# Editing a minibinder against a DNA/RNA non-specific endonuclease

Target, a DNA/RNA non-specific endonuclease from Bacilli (possibly a single domain): MAKHSDDVAKGLEETAENAKKTVREVEYGEQFTKGVNGRKELLPNVQYVTENGYRYTTDEFGRISRVEVDDLVLKKGKRNAHSQRVAGREYRITEAELKAGLDDGGHLIGTQFNGSGDLDNLVAMNREINRSGGTWYSMEEEWASALKEVPPRKVTVDIQPVYSGESLRPDSFEVIYQIGDERPRVKSILNQIGG

Starting minibinder: MLTLEERLELLEIADFVRMKRVAERMGISVDDAGQIVAEAEDAHGPELTDIFSDENFDAHIENGGTAEEWADQFVEKLEALQ

Backbone model:
């Protein structure tokens, strides 16, 4: 019990140190560069907030480092096959990764929750965790089920993709979510088969 | 024998050509073409997604095919399923 308080205190200290780095807010729609050869890229060190109030933070390498949702909505958005192929393929660098078809362009906030179909909400995500029967998929179904209840239960989500070095592919995802008045749940999902 | 990077570049070219040709034939933007293709793949997984997998692309290239031919085959299949 006391260990949890110490872990939270350590997390707050790290957040305070990182707050000394400037993270600026940009208007939604302004989170991209023109990109190289016509391909757009996310701006580093920014925050952008979608029309649904979903807050995204990028780090110094232009990688999505956090998504904060105070009130998840159940609303089908549109996905984009081109953006998903770019997100899921761009960081495959080995024959095994390419041949196995390991990654989707995975939505951090799913399309069923009106998550963007563009690169501002997509990461390379292991296909098995992302698809039916996978840990990421099952977690999203838990959220969807809560929102389909009568009356719907509120869902709060905090996703932090975790990276090594300068890699643009997350190694894992740290997720904290709360359904209604239940105790918040913490999941660490490895970005690999068996998550 | 192509390197991994060369194969990835060819896959990216094939995807771009495919989206551009869908966009041209339907009179829409490339972004909108991406949505149309996503909907078609959801509806026709065995006829589109499974056939036009990355593994099958590698075989196509190894057999002397081009990224443009791959894209054209996809678009023809997509149109046949409409």
């Amino acid at each position: 019990m006391a260990k949890h308080s110490d872990d939270v205190a350590k997390g707050l200290e790290e957040t305070a140190e990182n707050a000394k780095k400037t993270v600026r807010e940009v208007e939604y729609g302004e989170q991209f560069t023109k990109g190289v050869n016509g391909r757009k890229e996310l701006l580093p060190n920014v925050q952008y907030v979608t029309e649904n109030g979903y807050r995204y933070t990028t780090d110094e390498f232009g990688r999505i480092s956090r998504v904060e949702v105070d009130d998840l909505v159940l609303k089908k958005g549109k996905r984009n096959a081109h953006s998903q192929r770019v997100a899921g393929r761009e960081y495959r660098i080995t024959e095994a990764e390419l041949k196995a078809g390991l990654d989707d362009g995975g939505h951090l906030i799913g399309t069923q929750f009106n998550g963007s179909g563009d690169l501002d909400n997509l990461v390379a995500m292991n296909r098995e965790i992302n698809r039916s029967g996978g840990t990421w998929y099952s977690m999203e179904e838990e959220w969807a089920s809560a929102l389909k209840e009568v009356p719907p239960r509120k869902v709060t989500v905090d996703i932090q993709p975790v990276y090594s070095g300068e890699s643009l592919r997350p190694d894992s995802f740290e997720v904290i979510y709360q359904i209604g008045d239940e105790r918040p749940r913490v999941k660490s999902i490895l970005n690999q088969i068996g998550g | 024998m192509l390197t991994l990077e060369e194969r990835l570049e060819l896959l990216e070219i094939a995807d771009f050509v495919r989206m551009k040709r869908v966009a041209e034939r339907m009179g829409i933007s490339v972004d909108d073409a991406g949505q149309i293709v996503a909907e078609a793949e959801d509806a026709h997984g065995p006829e589109l997604t499974d056939i036009f997998s990355d593994e099958n692309f590698d075989a196509h290239i190894e057999n002397g095919g081009t990224a443009e031919e791959w894209a054209d085959q996809f678009v023809e299949k997509l149109e046949a399923l409409q």

Every structure and outcome described here was predicted by computation, and none was measured.

Mutant 1. The edits R18Q/D54L were made in the starting design, the first reference (the best design so far). In helix 1, binder R18 lay near the like charge of target R85; in helix 4, D54 formed salt bridges with target R89 and R92. The mutant ranked about the same and was set aside. Q18 hydrogen-bonded to R85, and L54 packed on target L98 and K99. Relieved repulsion and new packing may have offset the lost bridges.

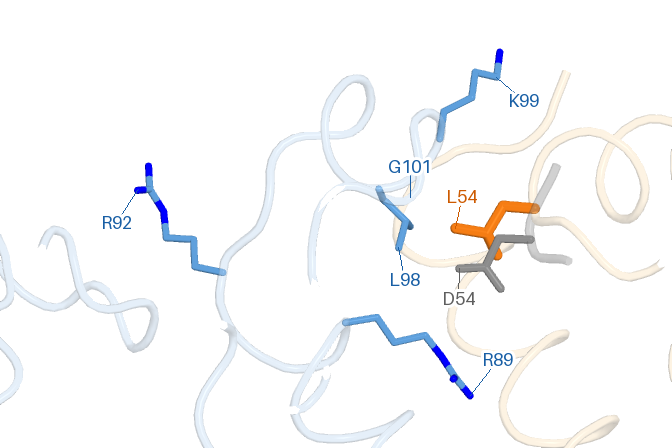
D54L near target R89, R92, L98 and K99, with the old side chain gray, the new one orange and target residues blue. In every panel, a dashed line is a polar contact in that particular model; the discussion ignores those that don't recur across predictions.

Mutant 2. L4W/L11H changed helix 1, where L4 packed on target I93, T94 and L98, and L11 on target R89. The ranking hardly moved, so the reference stayed. W4 lay against target T94, E95 and L98, while H11 still touched R89. The rings apparently traded one packing arrangement for a comparable one.

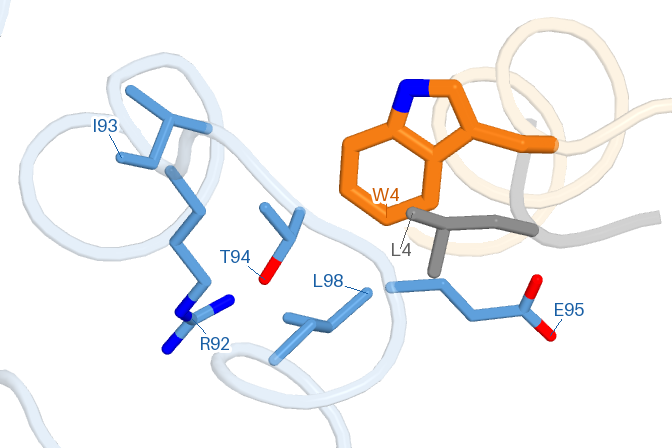
L4W beside target I93, T94, E95 and L98.

Mutant 3. R7E/L11P/A38Y altered R7, which paired with target E95 and touched L98; L11, on target R89; and A38 in helix 2, which packed on target R79 and A81 and hydrogen-bonded to R79 through backbone. This mutant ranked worse and was dropped. It had no reliable pose. Charge reversal, a proline within helix 1 and crowding by tyrosine were all plausible causes.

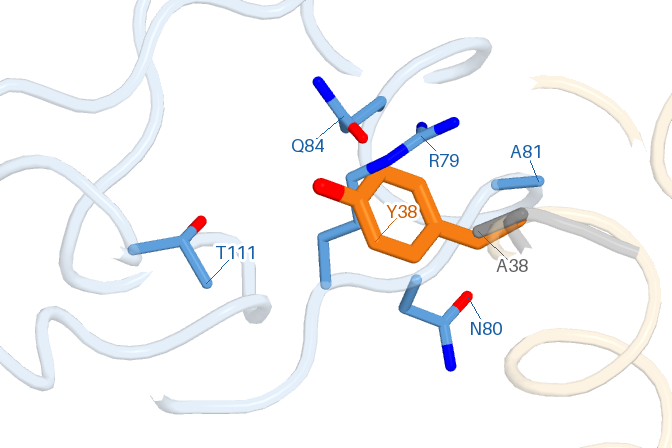
A38Y overlaid on the reference pose, near target R79, N80 and A81.

Mutant 4. G34T/G45P/D58L spanned helices 2 to 4. G34 shared a backbone hydrogen bond with target A81, G45 had no lasting target contact, and D58 grazed target L98. The combination was expected to help and became the reference. T34 kept the backbone bond and added packing on target N80, P45 met target R131, and L58 packed on L98. Binder E39 also gained a salt bridge with target K76, while helix 1 contacts shifted. The added packing probably contributed, though no edit could be credited alone.

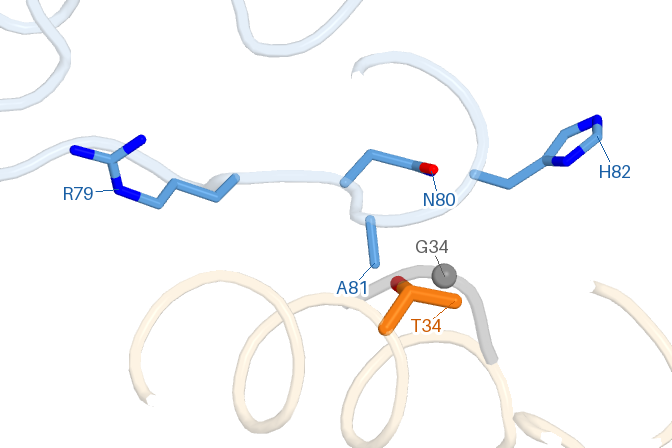
G34T beside target N80, A81 and H82.

Mutant 5. R7A/V37G/D50Y replaced R7, paired with target E95; V37, resting on target A81; and D50 in helix 3, which bridged to target R127 and R131. It ranked far worse and was discarded. No dependable pose emerged. Losing salt bridges could have combined with glycine loosening helix 2.

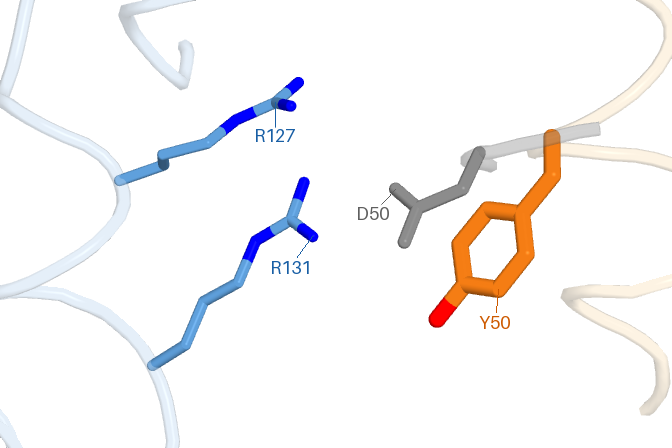
D50Y near target R127 and R131.

Mutant 6. E41Y/D42E changed adjacent helix 2 acids, salt-bridged to target R85 and R79 respectively. The pair was expected to hurt greatly, and the reference stood. The binder could not be placed with confidence. Tyrosine removed a negative charge facing R85, and the longer glutamate may have fitted R79 poorly.

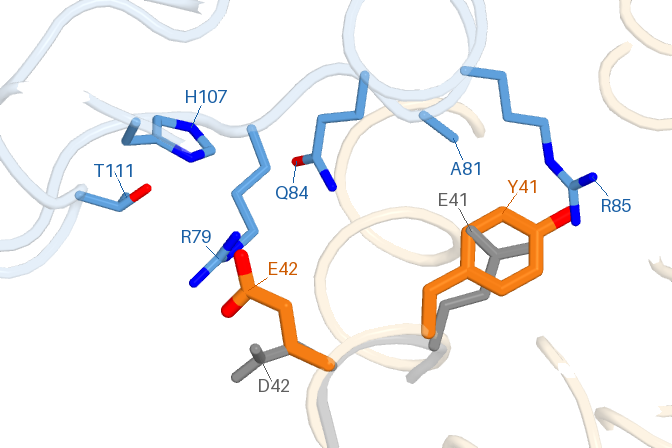
E41Y/D42E overlaid on the reference pose, near target R79 and R85.

Mutant 7. L11D/E12S/R18E fell in helix 1. L11 now packed on target L98, E12 paired with target R39 and touched H82, and R18 remained near target R85. The mutant ranked far worse and was not kept. Its pose was uncertain. E18 might have complemented R85, but any gain seemed outweighed, perhaps by losing the R39 bridge or placing a charge at a packing position.

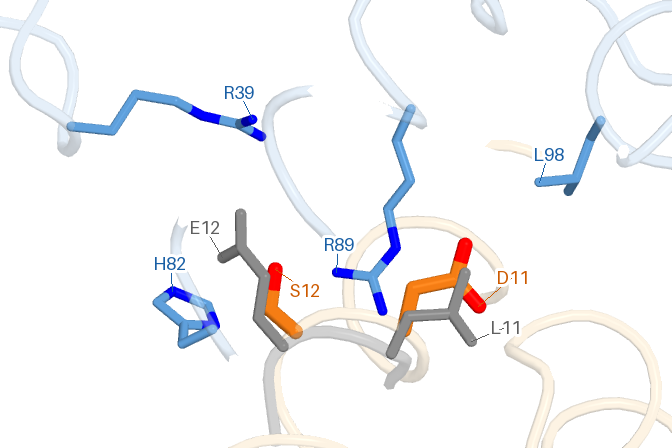
L11D/E12S overlaid on the reference pose, near target R39, H82, R89 and L98.

Mutant 8. Q35D/P45N/D54G replaced Q35, which packed on target K78; P45, on target R131; and D54, now bridged to target R85 and R89. These edits were expected to hurt badly and were dropped. No trustworthy pose was found. Because D54L had been tolerated alongside R18Q, lost charge was an incomplete explanation; glycine's flexibility or lost packing at 35 and 45 may have mattered.

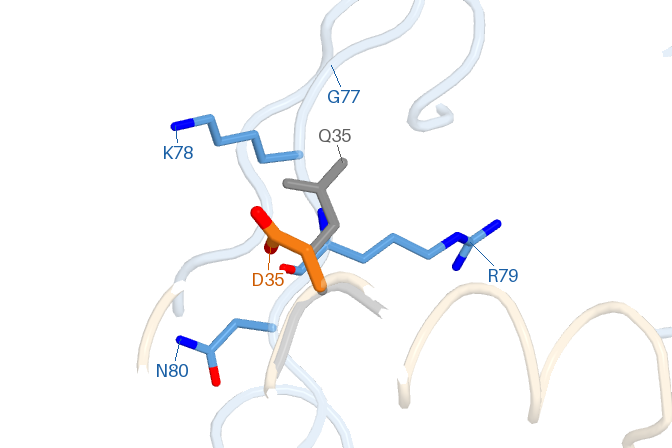
Q35D overlaid on the reference pose, near target K78 and R79.

Mutant 9. In D15H/E39D, the original D15 hydrogen-bonded to and packed on target H82 while pairing with target R89, and E39 paired with target K76. The result ranked far worse, leaving the reference in place. The binding pose was unresolved. Histidine could not supply the negative charge, and the shorter aspartate may have fallen short of K76.

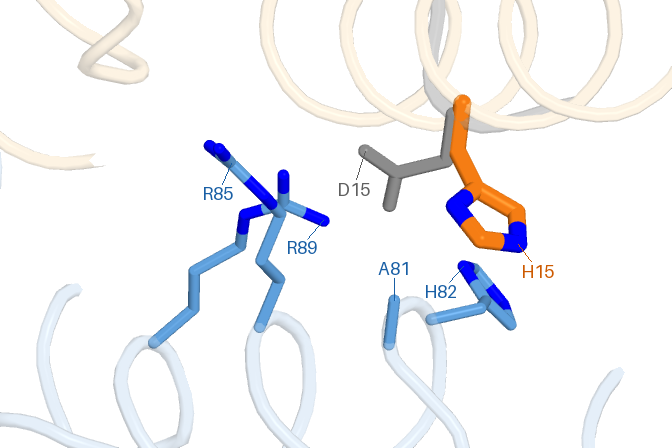
D15H overlaid on the reference pose, near target H82, R85 and R89.

Mutant 10. E12R/F52Y changed E12, the partner of target R39 and H82, and loop residue F52, which had a backbone hydrogen bond with target R85. It too ranked far worse and was discarded. The prediction gave no convincing placement. Arginine facing R39 likely turned attraction into repulsion, although the tyrosine's effect was not separable.

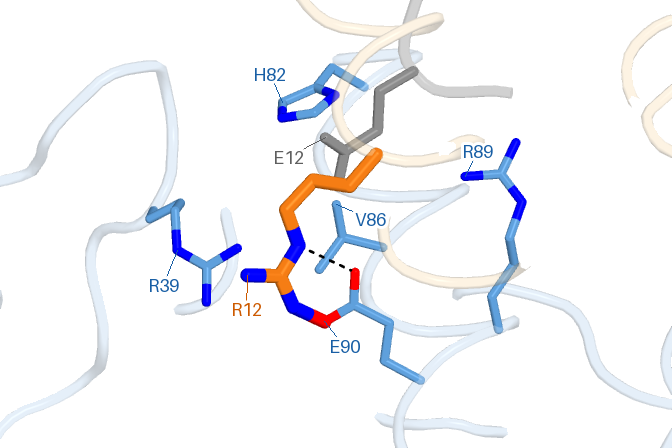
E12R near target R39, H82 and R89.

Mutant 11. L11A/T34Q altered L11, on target L98, and T34, which packed on target N80 and shared a backbone bond with A81. The mutant ranked far better and became the reference. A11 packed on target R89. Q34 retained the threonine's contacts and added hydrogen bonds to the backbone of target A81 and H82. The longer amide plausibly anchored helix 2, and alanine may have let helix 1 settle differently, but their shares were unknown.

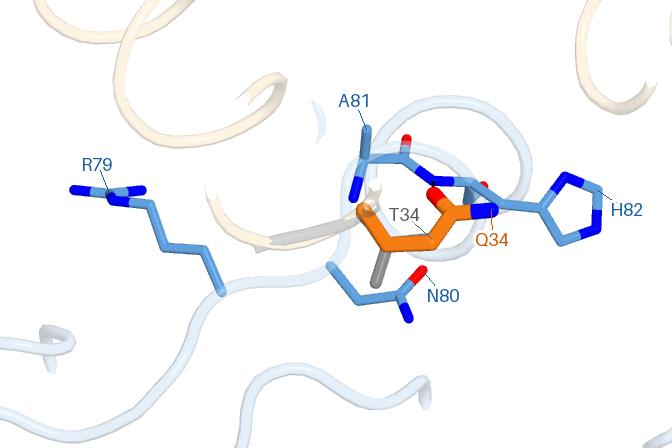
T34Q beside target N80, A81 and H82.

Mutant 12. F16K/I51S replaced hydrophobic residues in helices 1 and 3, neither in sustained contact with the target. The edits were expected to help greatly, and this mutant became the reference. K16 and S51 made no lasting target contacts either, so contacts did not explain the gain. An effect on the binder's own fold or surface was possible.

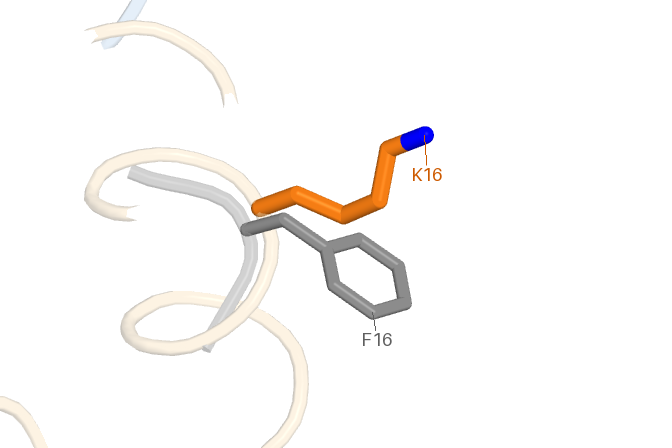
F16K, with no target residue close enough to be drawn.

Mutant 13. E41A/F52M changed two partners of target R85: E41 through a salt bridge and F52 through a backbone hydrogen bond. It ranked far worse and was set aside. M52 preserved the backbone bond, whereas A41 lost steady contact with the target. As in mutant 6, removing the acid at 41 was a likely cause, though it was never tested alone.

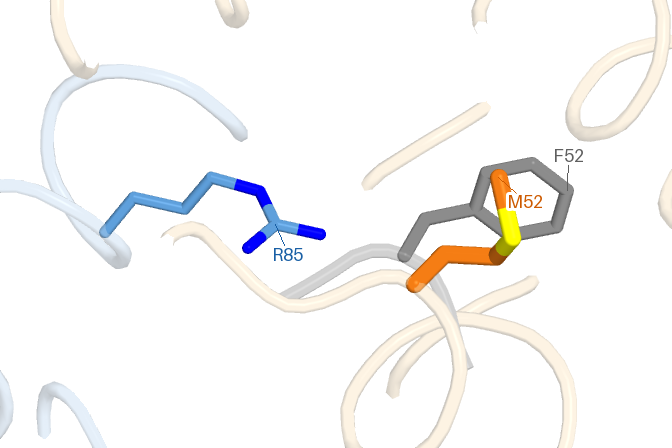
F52M beside target R85.

Mutant 14. E39Q/L48F replaced E39, by now bridged to target K76 and R79, and L48 in helix 3, which only brushed target R85. The pair was expected to hurt severely and was not carried forward. Q39 made no persistent contact, F48 still only brushed R85, and binder A38 lost its packing on target N80. With mutant 9, this suggested that position 39 needed both charge and reach.

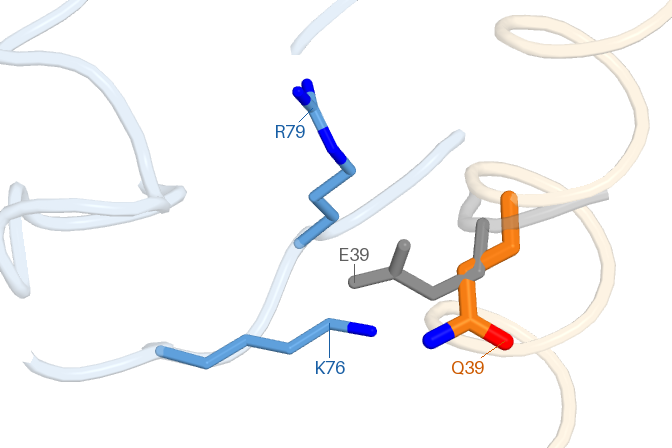
E39Q near target K76 and R79.

Mutant 15. L4N/F52W/D54N altered L4, now on target E90; F52, backbone-bonded to target R85; and D54, paired with target R89. The mutant ranked far worse, and the reference remained. N4 disengaged, W52 scarcely reached R85, and N54 hydrogen-bonded to E90. Binder L8, A11 and D15 all lost their R89 contacts, suggesting that the whole patch around that arginine had been disrupted.

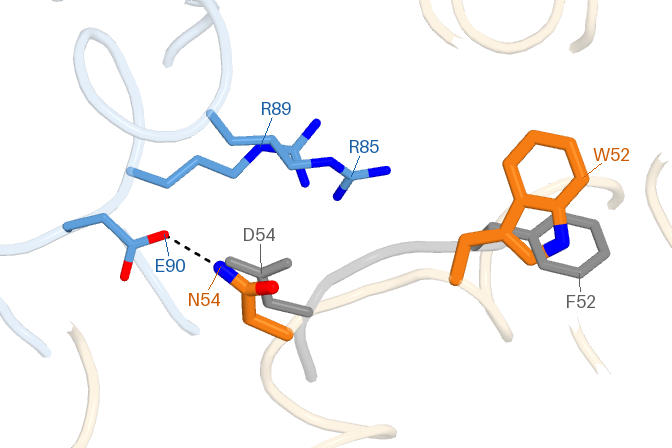
F52W/D54N near target R85, R89 and E90.

Mutant 16. L8M/A38E changed L8, which packed on target R39, R89 and Y91, and A38, which lay against target R79, N80 and A81. It ranked far worse and was dropped. No pose was well supported. Like tyrosine in mutant 3, glutamate may have been too large for position 38, although methionine could also have disturbed the packing at 8.

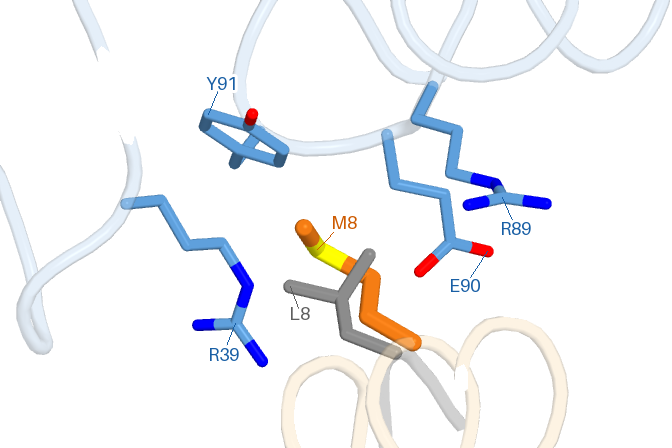
L8M overlaid on the reference pose, near target R39, R89 and Y91.

The best design overall was mutant 12, carrying L11A/F16K/G34Q/G45P/I51S/D58L. It ranked far better than the start, and its interface was predicted with confidence.

Final minibinder: MLTLEERLELAEIADKVRMKRVAERMGISVDDAQQIVAEAEDAHPPELTDSFSDENFLAHIENGGTAEEWADQFVEKLEALQ

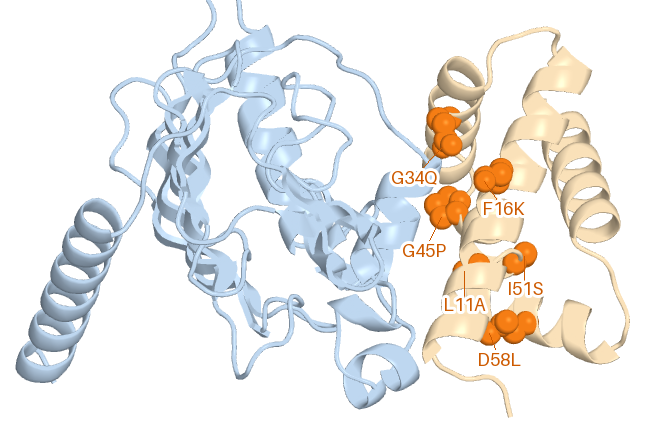
The final complex, with the target pale blue, the binder pale orange and side chains that differ from the start as orange spheres.

The predictions favored a binder that met this positively charged surface with well-placed acids. Binder E5 and E12 paired with target R39, D15 and D54 with R89, E39 with K76 and R79, D42 with R79, E41 with R85, and D50 with R127 and R131. Binder R7 supplied the opposite charge to target E90.

They also favored a close fit along target N80 to H82, with glutamine at binder position 34 bonding to the backbone and compact V37 and A38 packing alongside. Elsewhere, binder L8 and A11 rested on target R89 and P45 on R131, while the F52 backbone engaged R85. Polar residues at 16 and 51 were favored together, despite making no steady target contact.

Changes to avoid, judging from the predictions, were neutralizing, reversing or resizing the acids at 12, 15, 39, 41, 42 and 50, enlarging position 38, and putting proline at 11 or glycine at 37 or 54. Each was tried only alongside other edits, so these cautions remained inferences.